# Antibody Fv design against ribosome hibernation promoting factor

The target is ribosome hibernation promoting factor from Bacteroidota.

Target sequence: MNVKLNVRSVNFDADRKLINFIQERLNKLTHFFDRIIEADVYLKVDNNHEIENKTVEIRLMIPGNDLFAKKTAKNFEAATDEVTEALRRQAKKRKEKVWGVQ

Starting heavy chain (HC) and light chain (LC), each numbered sequentially: VH: EVQLVESGGGLVKPGGSLRLSCAASGFNFGLAMMHWVRQTPEKRLEWVATITSLEGETYFPDSVKGRFTISRDNAKNSLYLQMNSLRAEDTAVYYCARLPNIFNINYITTGDVWGQGTTVTVSS VL: DIVMTQTPLSLSVTPGQPASISCKSSQRLLDFFGYTLLNWYLQKPGQSPQLLIYYASNRFSGVPDRFSGSGSGTDFTLKISRVEAEDVGVYYCMQTLEEPLTFGGGTKVEIK

Modelled complex:
Amino acid sequence: MNVKLNVRSVNFDADRKLINFIQERLNKLTHFFDRIIEADVYLKVDNNHEIENKTVEIRLMIPGNDLFAKKTAKNFEAATDEVTEALRRQAKKRKEKVWGVQ
Amino acid sequence: EVQLVESGGGLVKPGGSLRLSCAASGFNFGLAMMHWVRQTPEKRLEWVATITSLEGETYFPDSVKGRFTISRDNAKNSLYLQMNSLRAEDTAVYYCARLPNIFNINYITTGDVWGQGTTVTVSS
Amino acid sequence: DIVMTQTPLSLSVTPGQPASISCKSSQRLLDFFGYTLLNWYLQKPGQSPQLLIYYASNRFSGVPDRFSGSGSGTDFTLKISRVEAEDVGVYYCMQTLEEPLTFGGGTKVEIK
Repeated sequence: MNVKLNVRSVNFDADRKLINFIQERLNKLTHFFDRIIEADVYLKVDNNHEIENKTVEIRLMIPGNDLFAKKTAKNFEAATDEVTEALRRQAKKRKEKVWGVQ
Repeated sequence: EVQLVESGGGLVKPGGSLRLSCAASGFNFGLAMMHWVRQTPEKRLEWVATITSLEGETYFPDSVKGRFTISRDNAKNSLYLQMNSLRAEDTAVYYCARLPNIFNINYITTGDVWGQGTTVTVSS
Repeated sequence: DIVMTQTPLSLSVTPGQPASISCKSSQRLLDFFGYTLLNWYLQKPGQSPQLLIYYASNRFSGVPDRFSGSGSGTDFTLKISRVEAEDVGVYYCMQTLEEPLTFGGGTKVEIK
């Protein structure tokens, strides 16, 4: 199942293969959310003096609220994996809150 | 002013080699995905090579794969095409180009630039 | 490879009259993100190609509004509502959905 994805790169020409990588990682989040409406993804390259200067920001739109995560790494693939893990942890925390203590 | 200027074309015999250069100015070359596109004598346009902006990955059609190499020197704002084992069908005007990239937030102002072209003739 | 087929091969138009150019692809040009990856270029005599329409229907910066693009799936059309002398040249469609990137064979537009 493909998450509806809106991707923007800031100041650089993004490779479609990178975008496909992000799509596949976000599709895995459907195991942790009942419904994902869409995801907004921003890709940034910061100052070239730093080794870790590739930032991925994701706003995940789900019923009732938006979730957000932002990570910086050596490359966009690593940053994407960190962001999706952060979003997965937010999903687990929400289910525990709703299911166990309301 | 945004500009691409190709050079290095000429007459070469089949089996020969030639190196094309493209000088870029007026935009952040290191952040741009760059392409080579050729136009045959029959006026057909053919994509020849792509090099990505950040990781420098390269892509080629089967017709030139293994014979052509694309490279960039971001410090010199320069793009290169090394053409080896040239054939008569490689005869064309070669353009360096930046093509539309919808993901780039600045797409509308910097999204499409072509040079004037450089002519390569492969003939005995 | 995605084959791009343009018709007609040439078109002779009275100034001020409309023109229509067809481009058909061998497969759908819709990507996962909902973009239709079909561009239109004009190559004027003695010049390099220049972008007119990107992603099927969006006019590039500085392109007159007499140019419009339409279509989805595999069938695409470039229309010029009123052809002017400066519109003479060869028009190409191009797909960027997958490698190899491929162009249509071109449509030559002339003023009669």

However plausible they seem, the structures and binding effects described here are computed, not measured.

## The heavy chain at the target's Asn11–Asp15 loop

Changing HC leucine 31 to glycine and HC phenylalanine 103 to tyrosine likely leaves complex formation about the same. Glycine keeps the backbone hydrogen bond to target Asp13 but gives up packing against Asn11 and Phe12. Tyrosine holds on to target Ser9 and Ile19 while losing Val7, Ala14 and Arg16. New contacts, including a bond from HC Asn28 to the target's Asn11 backbone, may compensate. The starting sequence remains the working design.

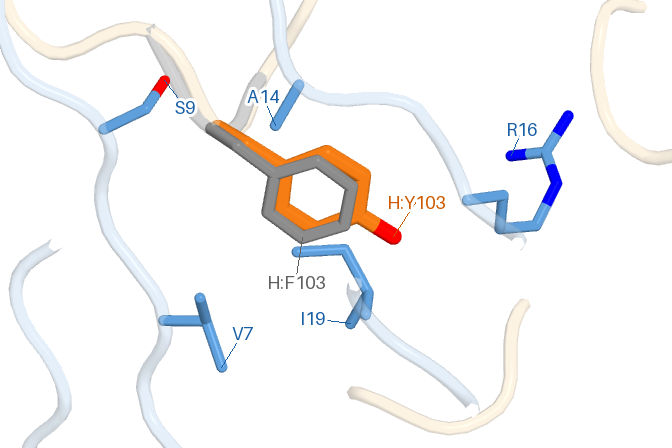
HC phenylalanine 103 to tyrosine, with the old side chain gray, the new one orange, and target Val7, Ser9, Ala14, Arg16 and Ile19 blue. The close-ups each come from a single predicted structure, whose polar contacts are dashed; a bond that most other predictions lack is treated as absent in the text.

The short version for HC glutamate 57 to leucine with HC asparagine 104 to arginine: likely much worse binding. HC Glu57 sits near the like-charged target Asp15, while HC Asn104 hydrogen-bonds to target Ser9, Phe12 and Asp13. The variant cannot be placed reliably on the target, perhaps because arginine is too long to reproduce asparagine's bonds.

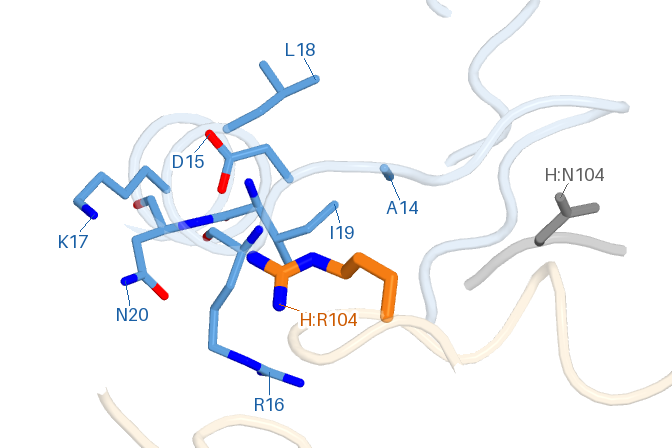
HC asparagine 104 to arginine, overlaid on the earlier design's pose beside target Ala14 through Asn20.

From what the model says, HC methionine 33 to lysine with HC phenylalanine 103 to histidine likely diminishes binding sharply. The methionine lies against target Asp13 and Asp15, and the phenylalanine against Val7, Ala14, Arg16 and Ile19. No dependable bound structure emerges, so a penalty for making these side chains polar is only an inference.

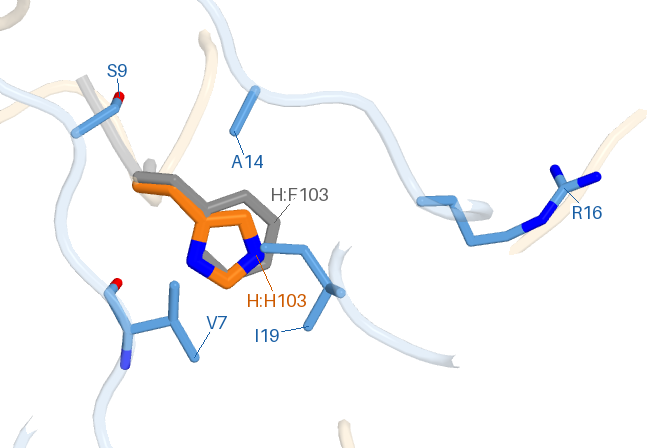
HC phenylalanine 103 to histidine, with target Val7, Ser9, Ala14, Arg16 and Ile19.

The variant with HC methionine 33 to isoleucine and HC glutamate 57 to aspartate is predicted to leave the antibody better able to bind. Isoleucine preserves methionine's contacts with target Asp13 and Asp15 using a less flexible side chain. Aspartate remains near target Asp15 but adds a salt bridge to Lys17, and HC Asn106 now rests against target Asn11. Either change could be responsible, and both enter the working design.

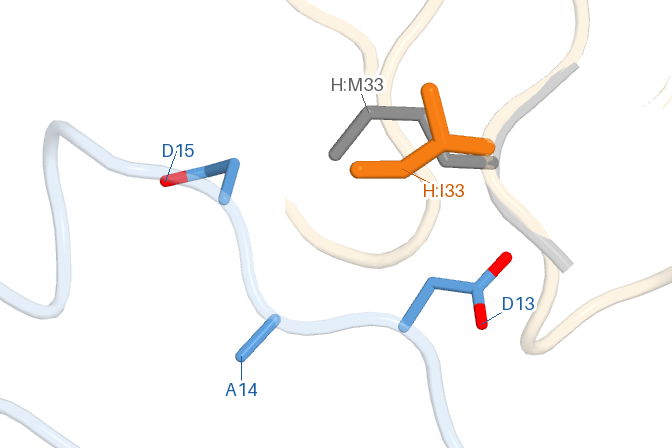
HC methionine 33 to isoleucine, with target Asp13, Ala14 and Asp15.

With HC leucine 31 to lysine and HC asparagine 104 to phenylalanine, the variant is predicted to bind far less strongly than the working design. The leucine touches target Phe12 and Val45, a nonpolar patch that may suit lysine poorly. Phenylalanine cannot supply asparagine's side-chain bonds to target Phe12 and Asp13. Without a trustworthy structure, both explanations are tentative.

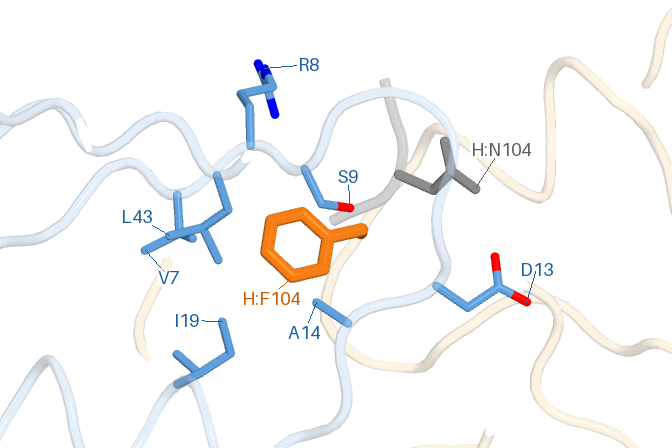
HC asparagine 104 to phenylalanine, overlaid on the earlier pose with target Val7, Arg8, Ser9, Asp13, Ala14, Ile19 and Leu43.

## The heavy chain around target Val10, Asp13 and Asp15

Changing HC threonine 52 to tyrosine and HC asparagine 106 to histidine likely disfavors complex formation. Tyrosine meets target Asp15 as threonine does, so its ring finds no new partner. Histidine bonds to the target's Val10 backbone, replacing asparagine's bond and packing at Asn11. That exchange may be the cost.

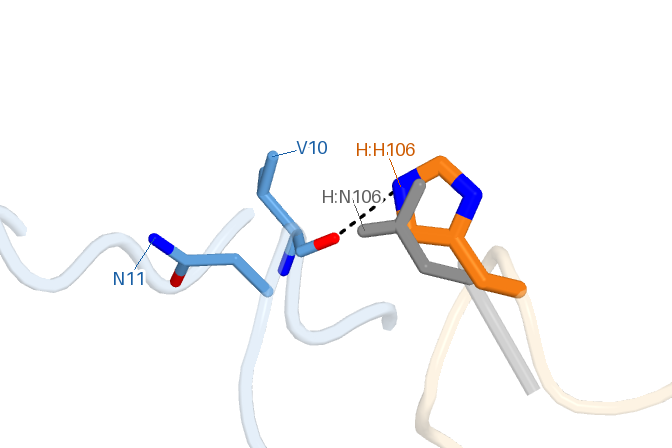
HC asparagine 106 to histidine, with target Val10 and Asn11.

The short version for HC isoleucine 33 to lysine with HC asparagine 101 to lysine: much worse predicted binding. Both original residues rest against target Asp13, and the asparagine also bonds to the Ala14 backbone. Lysines might seem suited to this acidic loop, yet no convincing complex results, suggesting that fit matters more here than opposite charge.

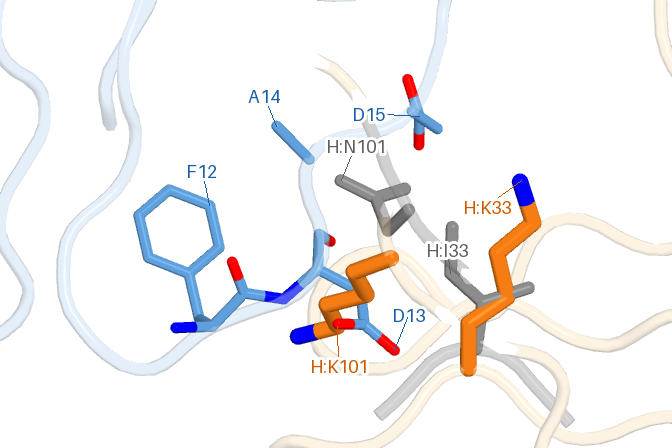
HC isoleucine 33 to lysine and HC asparagine 101 to lysine, overlaid on the earlier pose with target Phe12 through Asp15.

According to the model, HC isoleucine 33 to tryptophan with HC glutamate 55 to threonine likely diminishes binding. Tryptophan adds a bond to the target's Asp13 backbone and contact with Ala14, while threonine removes a like charge near target Glu77. However, HC Arg98 loses its salt bridge to target Asp13, and HC Thr52 its packing against Asp15. The large ring may gain contacts at its neighbors' expense.

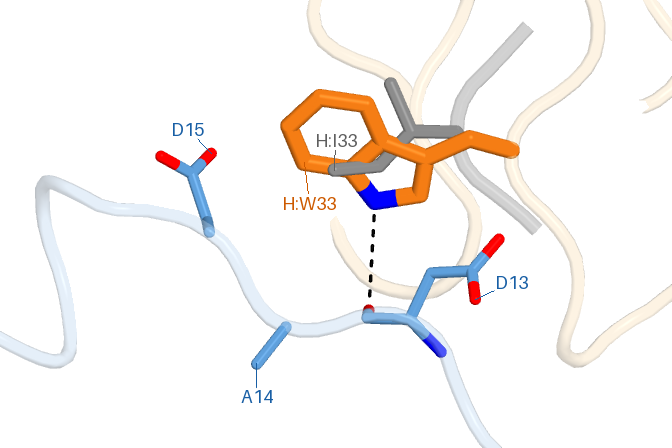
HC isoleucine 33 to tryptophan, with target Asp13, Ala14 and Asp15.

The variant with HC leucine 31 to glutamate and HC asparagine 104 to proline is expected to leave the antibody far less able to bind. Its placement on the target is unresolved. Plausibly, glutamate is a poor neighbor for target Phe12 and Val45, while proline, lacking both a backbone NH and a side-chain amide, cannot maintain asparagine's bonds.

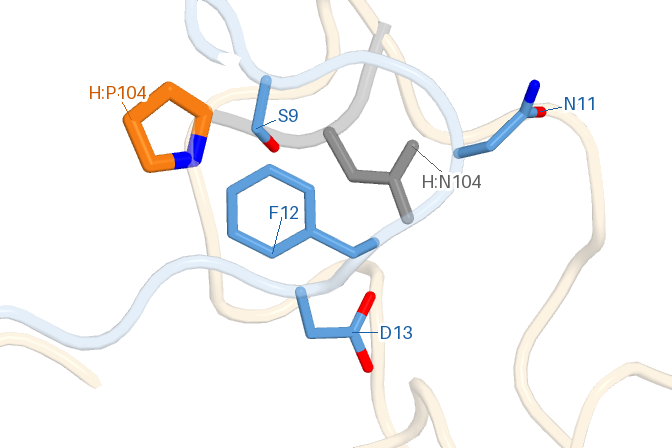
HC asparagine 104 to proline, overlaid on the earlier pose with target Ser9, Asn11, Phe12 and Asp13.

## The target's Ile19 helix and Phe12 patch

With HC phenylalanine 103 to tyrosine and LC phenylalanine 32 to lysine, the variant is predicted to bind more strongly than the working design. Tyrosine keeps the same contacts with target Ser9, Ala14 and Ile19. Lysine trades packing against target Asn2 and Gln23 for a hydrogen bond to Asn20. This polar surface may suit lysine better than a ring, though neither change is tested alone. Both are carried forward.

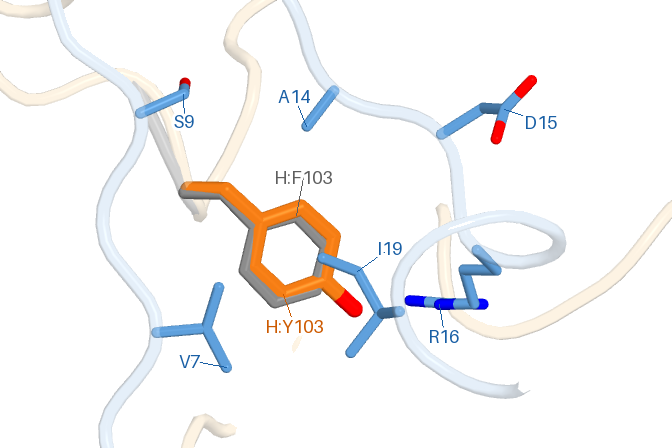
HC phenylalanine 103 to tyrosine, with target Val7, Ser9, Ala14, Asp15, Arg16 and Ile19.

Changing HC threonine 52 to serine and HC leucine 54 to glycine likely disfavors complex formation. Serine only grazes target Asp15, where threonine makes firm contact, and glycine abandons leucine's packing against target Phe12 and Phe76. Uncovering these aromatic residues probably sacrifices useful hydrophobic contact.

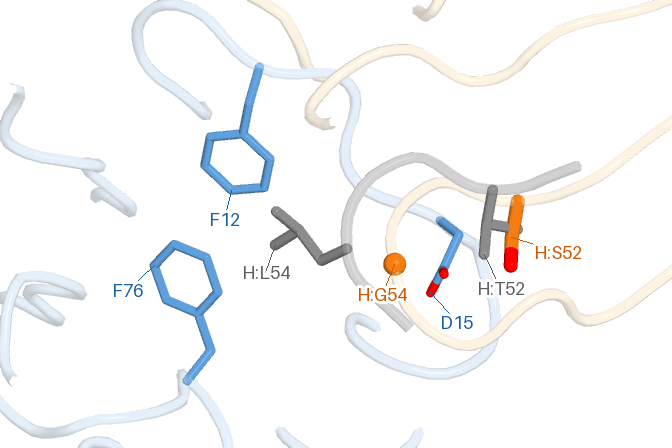
HC threonine 52 to serine and HC leucine 54 to glycine, with target Phe12, Asp15 and Phe76.

The short version for LC phenylalanine 33 to isoleucine with LC threonine 96 to isoleucine: essentially no change in predicted binding. LC Ile33 still reaches target Leu5 and Ile19, so a ring appears unnecessary. LC position 96 bonds to target Arg16 through its backbone with either side chain. LC Glu99 gains a salt bridge to that arginine, while HC Leu31 loses target Val45. Neither change is kept.

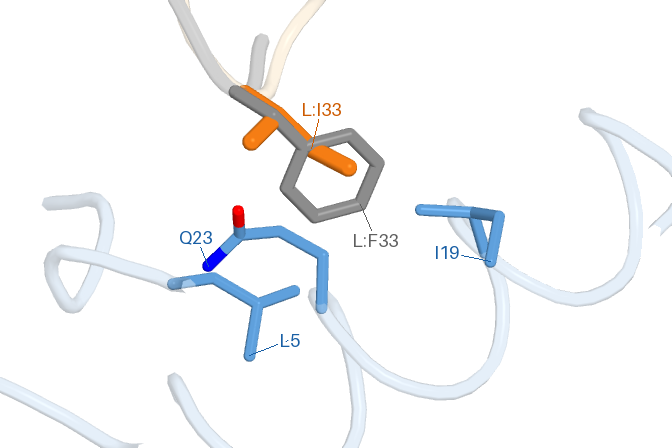
LC phenylalanine 33 to isoleucine, with the old binder overlaid on the new pose beside target Leu5, Ile19 and Gln23.

From what the model says, HC leucine 31 to glycine with LC phenylalanine 33 to leucine likely enhances binding. LC Leu33 reaches target Val7 as well as Leu5 and Ile19. HC Gly31 gives up target Phe12 and Val45, and HC Asn28 again bonds to the Asn11 backbone. Along the target helix, polar contacts with Lys17 and Asn20 give way to packing against Lys17 and Gln23. The glycine earlier belonged to a neutral pair, so the leucine's fit is a plausible but unproven cause. Both changes join the working design.

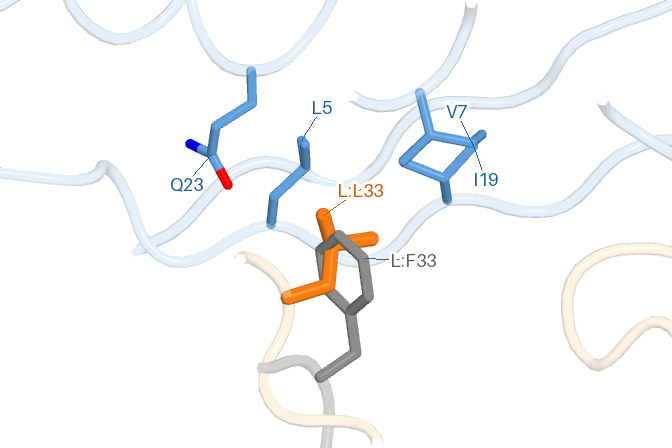
LC phenylalanine 33 to leucine, with target Leu5, Val7, Ile19 and Gln23.

## CDR-H1 and CDR-H3 along target Ser9–Asp15

The variant with HC glycine 31 to leucine and HC tyrosine 103 to glutamine is expected to leave the antibody less able to bind. Leucine regains target Phe12, but HC Asn28 and HC Asn106 lose their bonds to the Asn11 backbone. Glutamine keeps the backbone bonds to target Ser9 and touches Val7, yet loses Ala14 and Ile19, which a large aromatic ring may cover better.

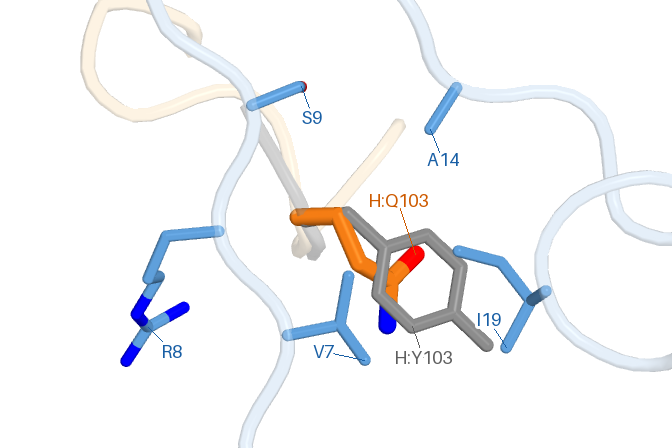
HC tyrosine 103 to glutamine, with target Val7, Arg8, Ser9, Ala14 and Ile19.

With HC glycine 31 to methionine and HC arginine 98 to asparagine, the variant is predicted to bind less strongly than the working design. Methionine picks up target Phe12 and Val45, but HC Asn28 loses its bond to the Asn11 backbone. At HC position 98, the salt bridge to target Asp13 becomes a hydrogen bond. These polar losses may outweigh the added packing.

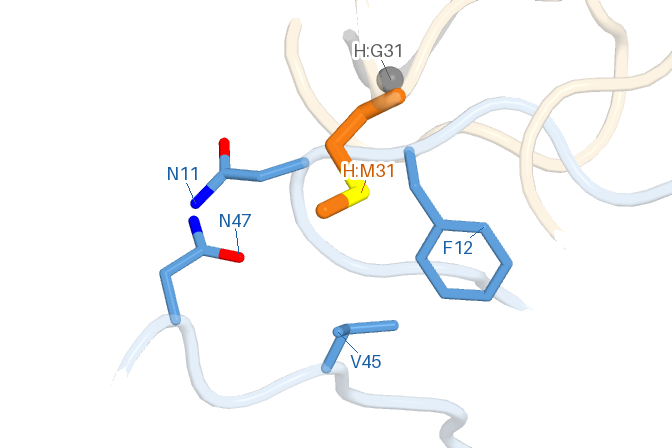
HC glycine 31 to methionine, with target Asn11, Phe12, Val45 and Asn47.

Changing HC glycine 31 to serine and HC asparagine 104 to threonine likely disfavors complex formation severely. Serine adds contacts with target Asn11 and Phe12, and threonine keeps the hydrogen bonds to Phe12 and Asp13 but not the packing against Phe12. HC Asn28 and HC Asn106 release the target's Asn11 backbone, and HC Tyr103 loses target Ala14. These scattered losses do not fully explain so large a drop.

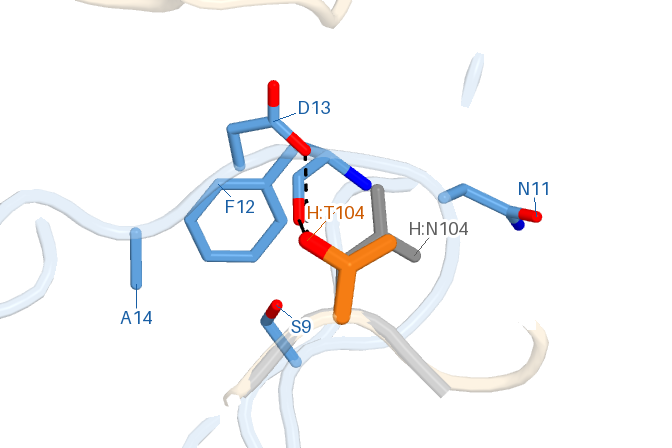
HC asparagine 104 to threonine, with target Ser9 and Asn11 through Ala14.

The short version for HC isoleucine 33 to arginine with HC arginine 98 to lysine: much worse predicted binding. HC Arg33 replaces packing against target Asp15 with a salt bridge, and HC Lys98 retains the bridge to Asp13. LC Glu99 loses a bridge to target Lys17, but the contacts otherwise leave this outcome unexplained.

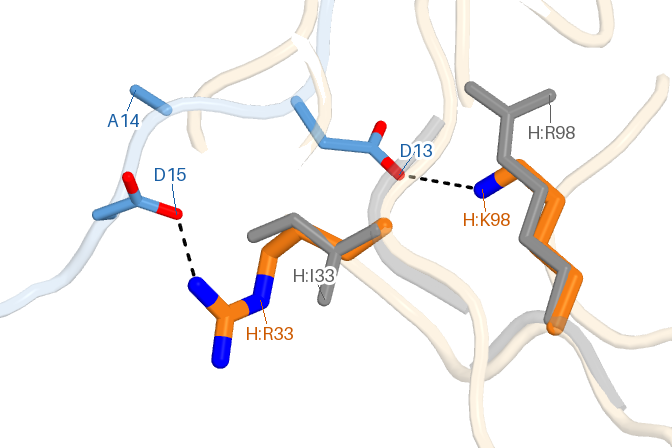
HC isoleucine 33 to arginine and HC arginine 98 to lysine, with target Asp13, Ala14 and Asp15.

## CDR-L1 between the target's strand and helix

According to the model, LC lysine 32 to phenylalanine with LC leucine 33 to valine likely diminishes binding. Phenylalanine lies against target Asn20 and Gln23 but forfeits the salt bridge that lysine now makes with Glu24. Valine keeps target Leu5 while losing Val7 and Ile19, presumably because it is too short. Either loss could matter, and the working design stands.

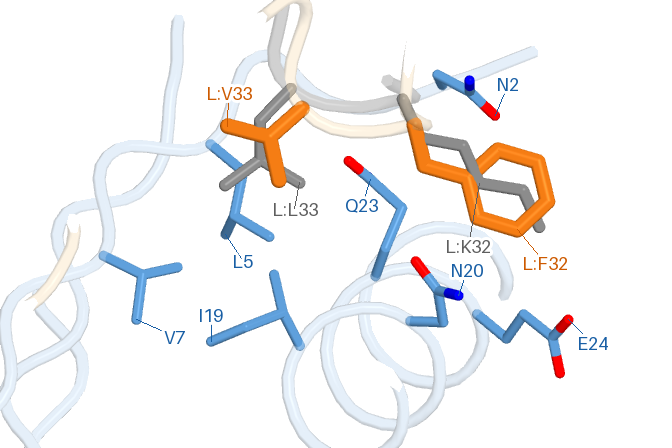
LC lysine 32 to phenylalanine and LC leucine 33 to valine, with target Asn2, Leu5, Val7, Ile19, Asn20, Gln23 and Glu24.

## The whole interface

The best design carries HC Gly31, Ile33, Asp57 and Tyr103 with LC Lys32 and Leu33. It is predicted to bind far better than the starting antibody, with moderate confidence in the modelled interface.

Its sequence: VH: EVQLVESGGGLVKPGGSLRLSCAASGFNFGGAIMHWVRQTPEKRLEWVATITSLEGDTYFPDSVKGRFTISRDNAKNSLYLQMNSLRAEDTAVYYCARLPNIYNINYITTGDVWGQGTTVTVSS VL: DIVMTQTPLSLSVTPGQPASISCKSSQRLLDKLGYTLLNWYLQKPGQSPQLLIYYASNRFSGVPDRFSGSGSGTDFTLKISRVEAEDVGVYYCMQTLEEPLTFGGGTKVEIK

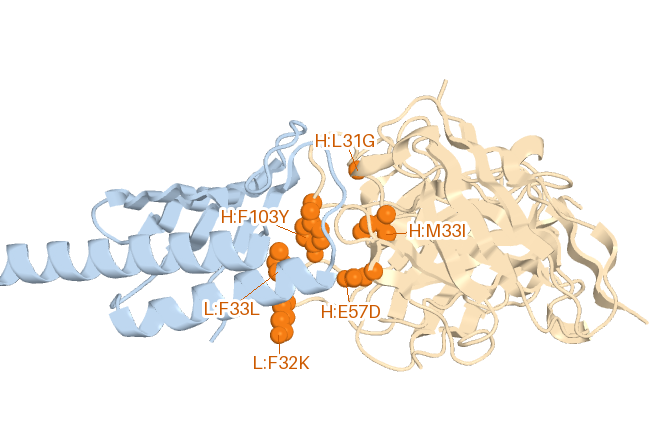
The final complex, with the target pale blue, the antibody pale orange, and side chains that differ from the start as orange spheres.

The predictions favor a binder organized around target Asp13. HC Arg98 supplies a salt bridge, HC Ser53 and Asn104 and the backbones of HC positions 31 and 33 supply hydrogen bonds, and HC Asn101 packs alongside. They favor asparagine at HC position 104 and a medium-sized nonpolar residue at HC position 33. Glycine suffices at HC position 31, where it coincides with HC Asn28 bonding to target Asn11.

Around that center, they favor an aromatic tyrosine or phenylalanine at HC position 103 over target Ala14 and Ile19, with the CDR-H3 backbone bonded to target Ser9. Leucine suits both HC position 54, against target Phe12 and Phe76, and LC position 33, against target Leu5, Val7 and Ile19. Lysine suits LC position 32, beside target Gln23 and Glu24.

Because every variant pairs two changes, these preferences are inferences. The predictions argue most strongly against replacing HC Asn104 or putting a positive charge at HC position 33. They also discourage a bulky ring at HC position 33, losing the salt bridge to target Asp13, and shortening the leucines at HC position 54 and LC position 33.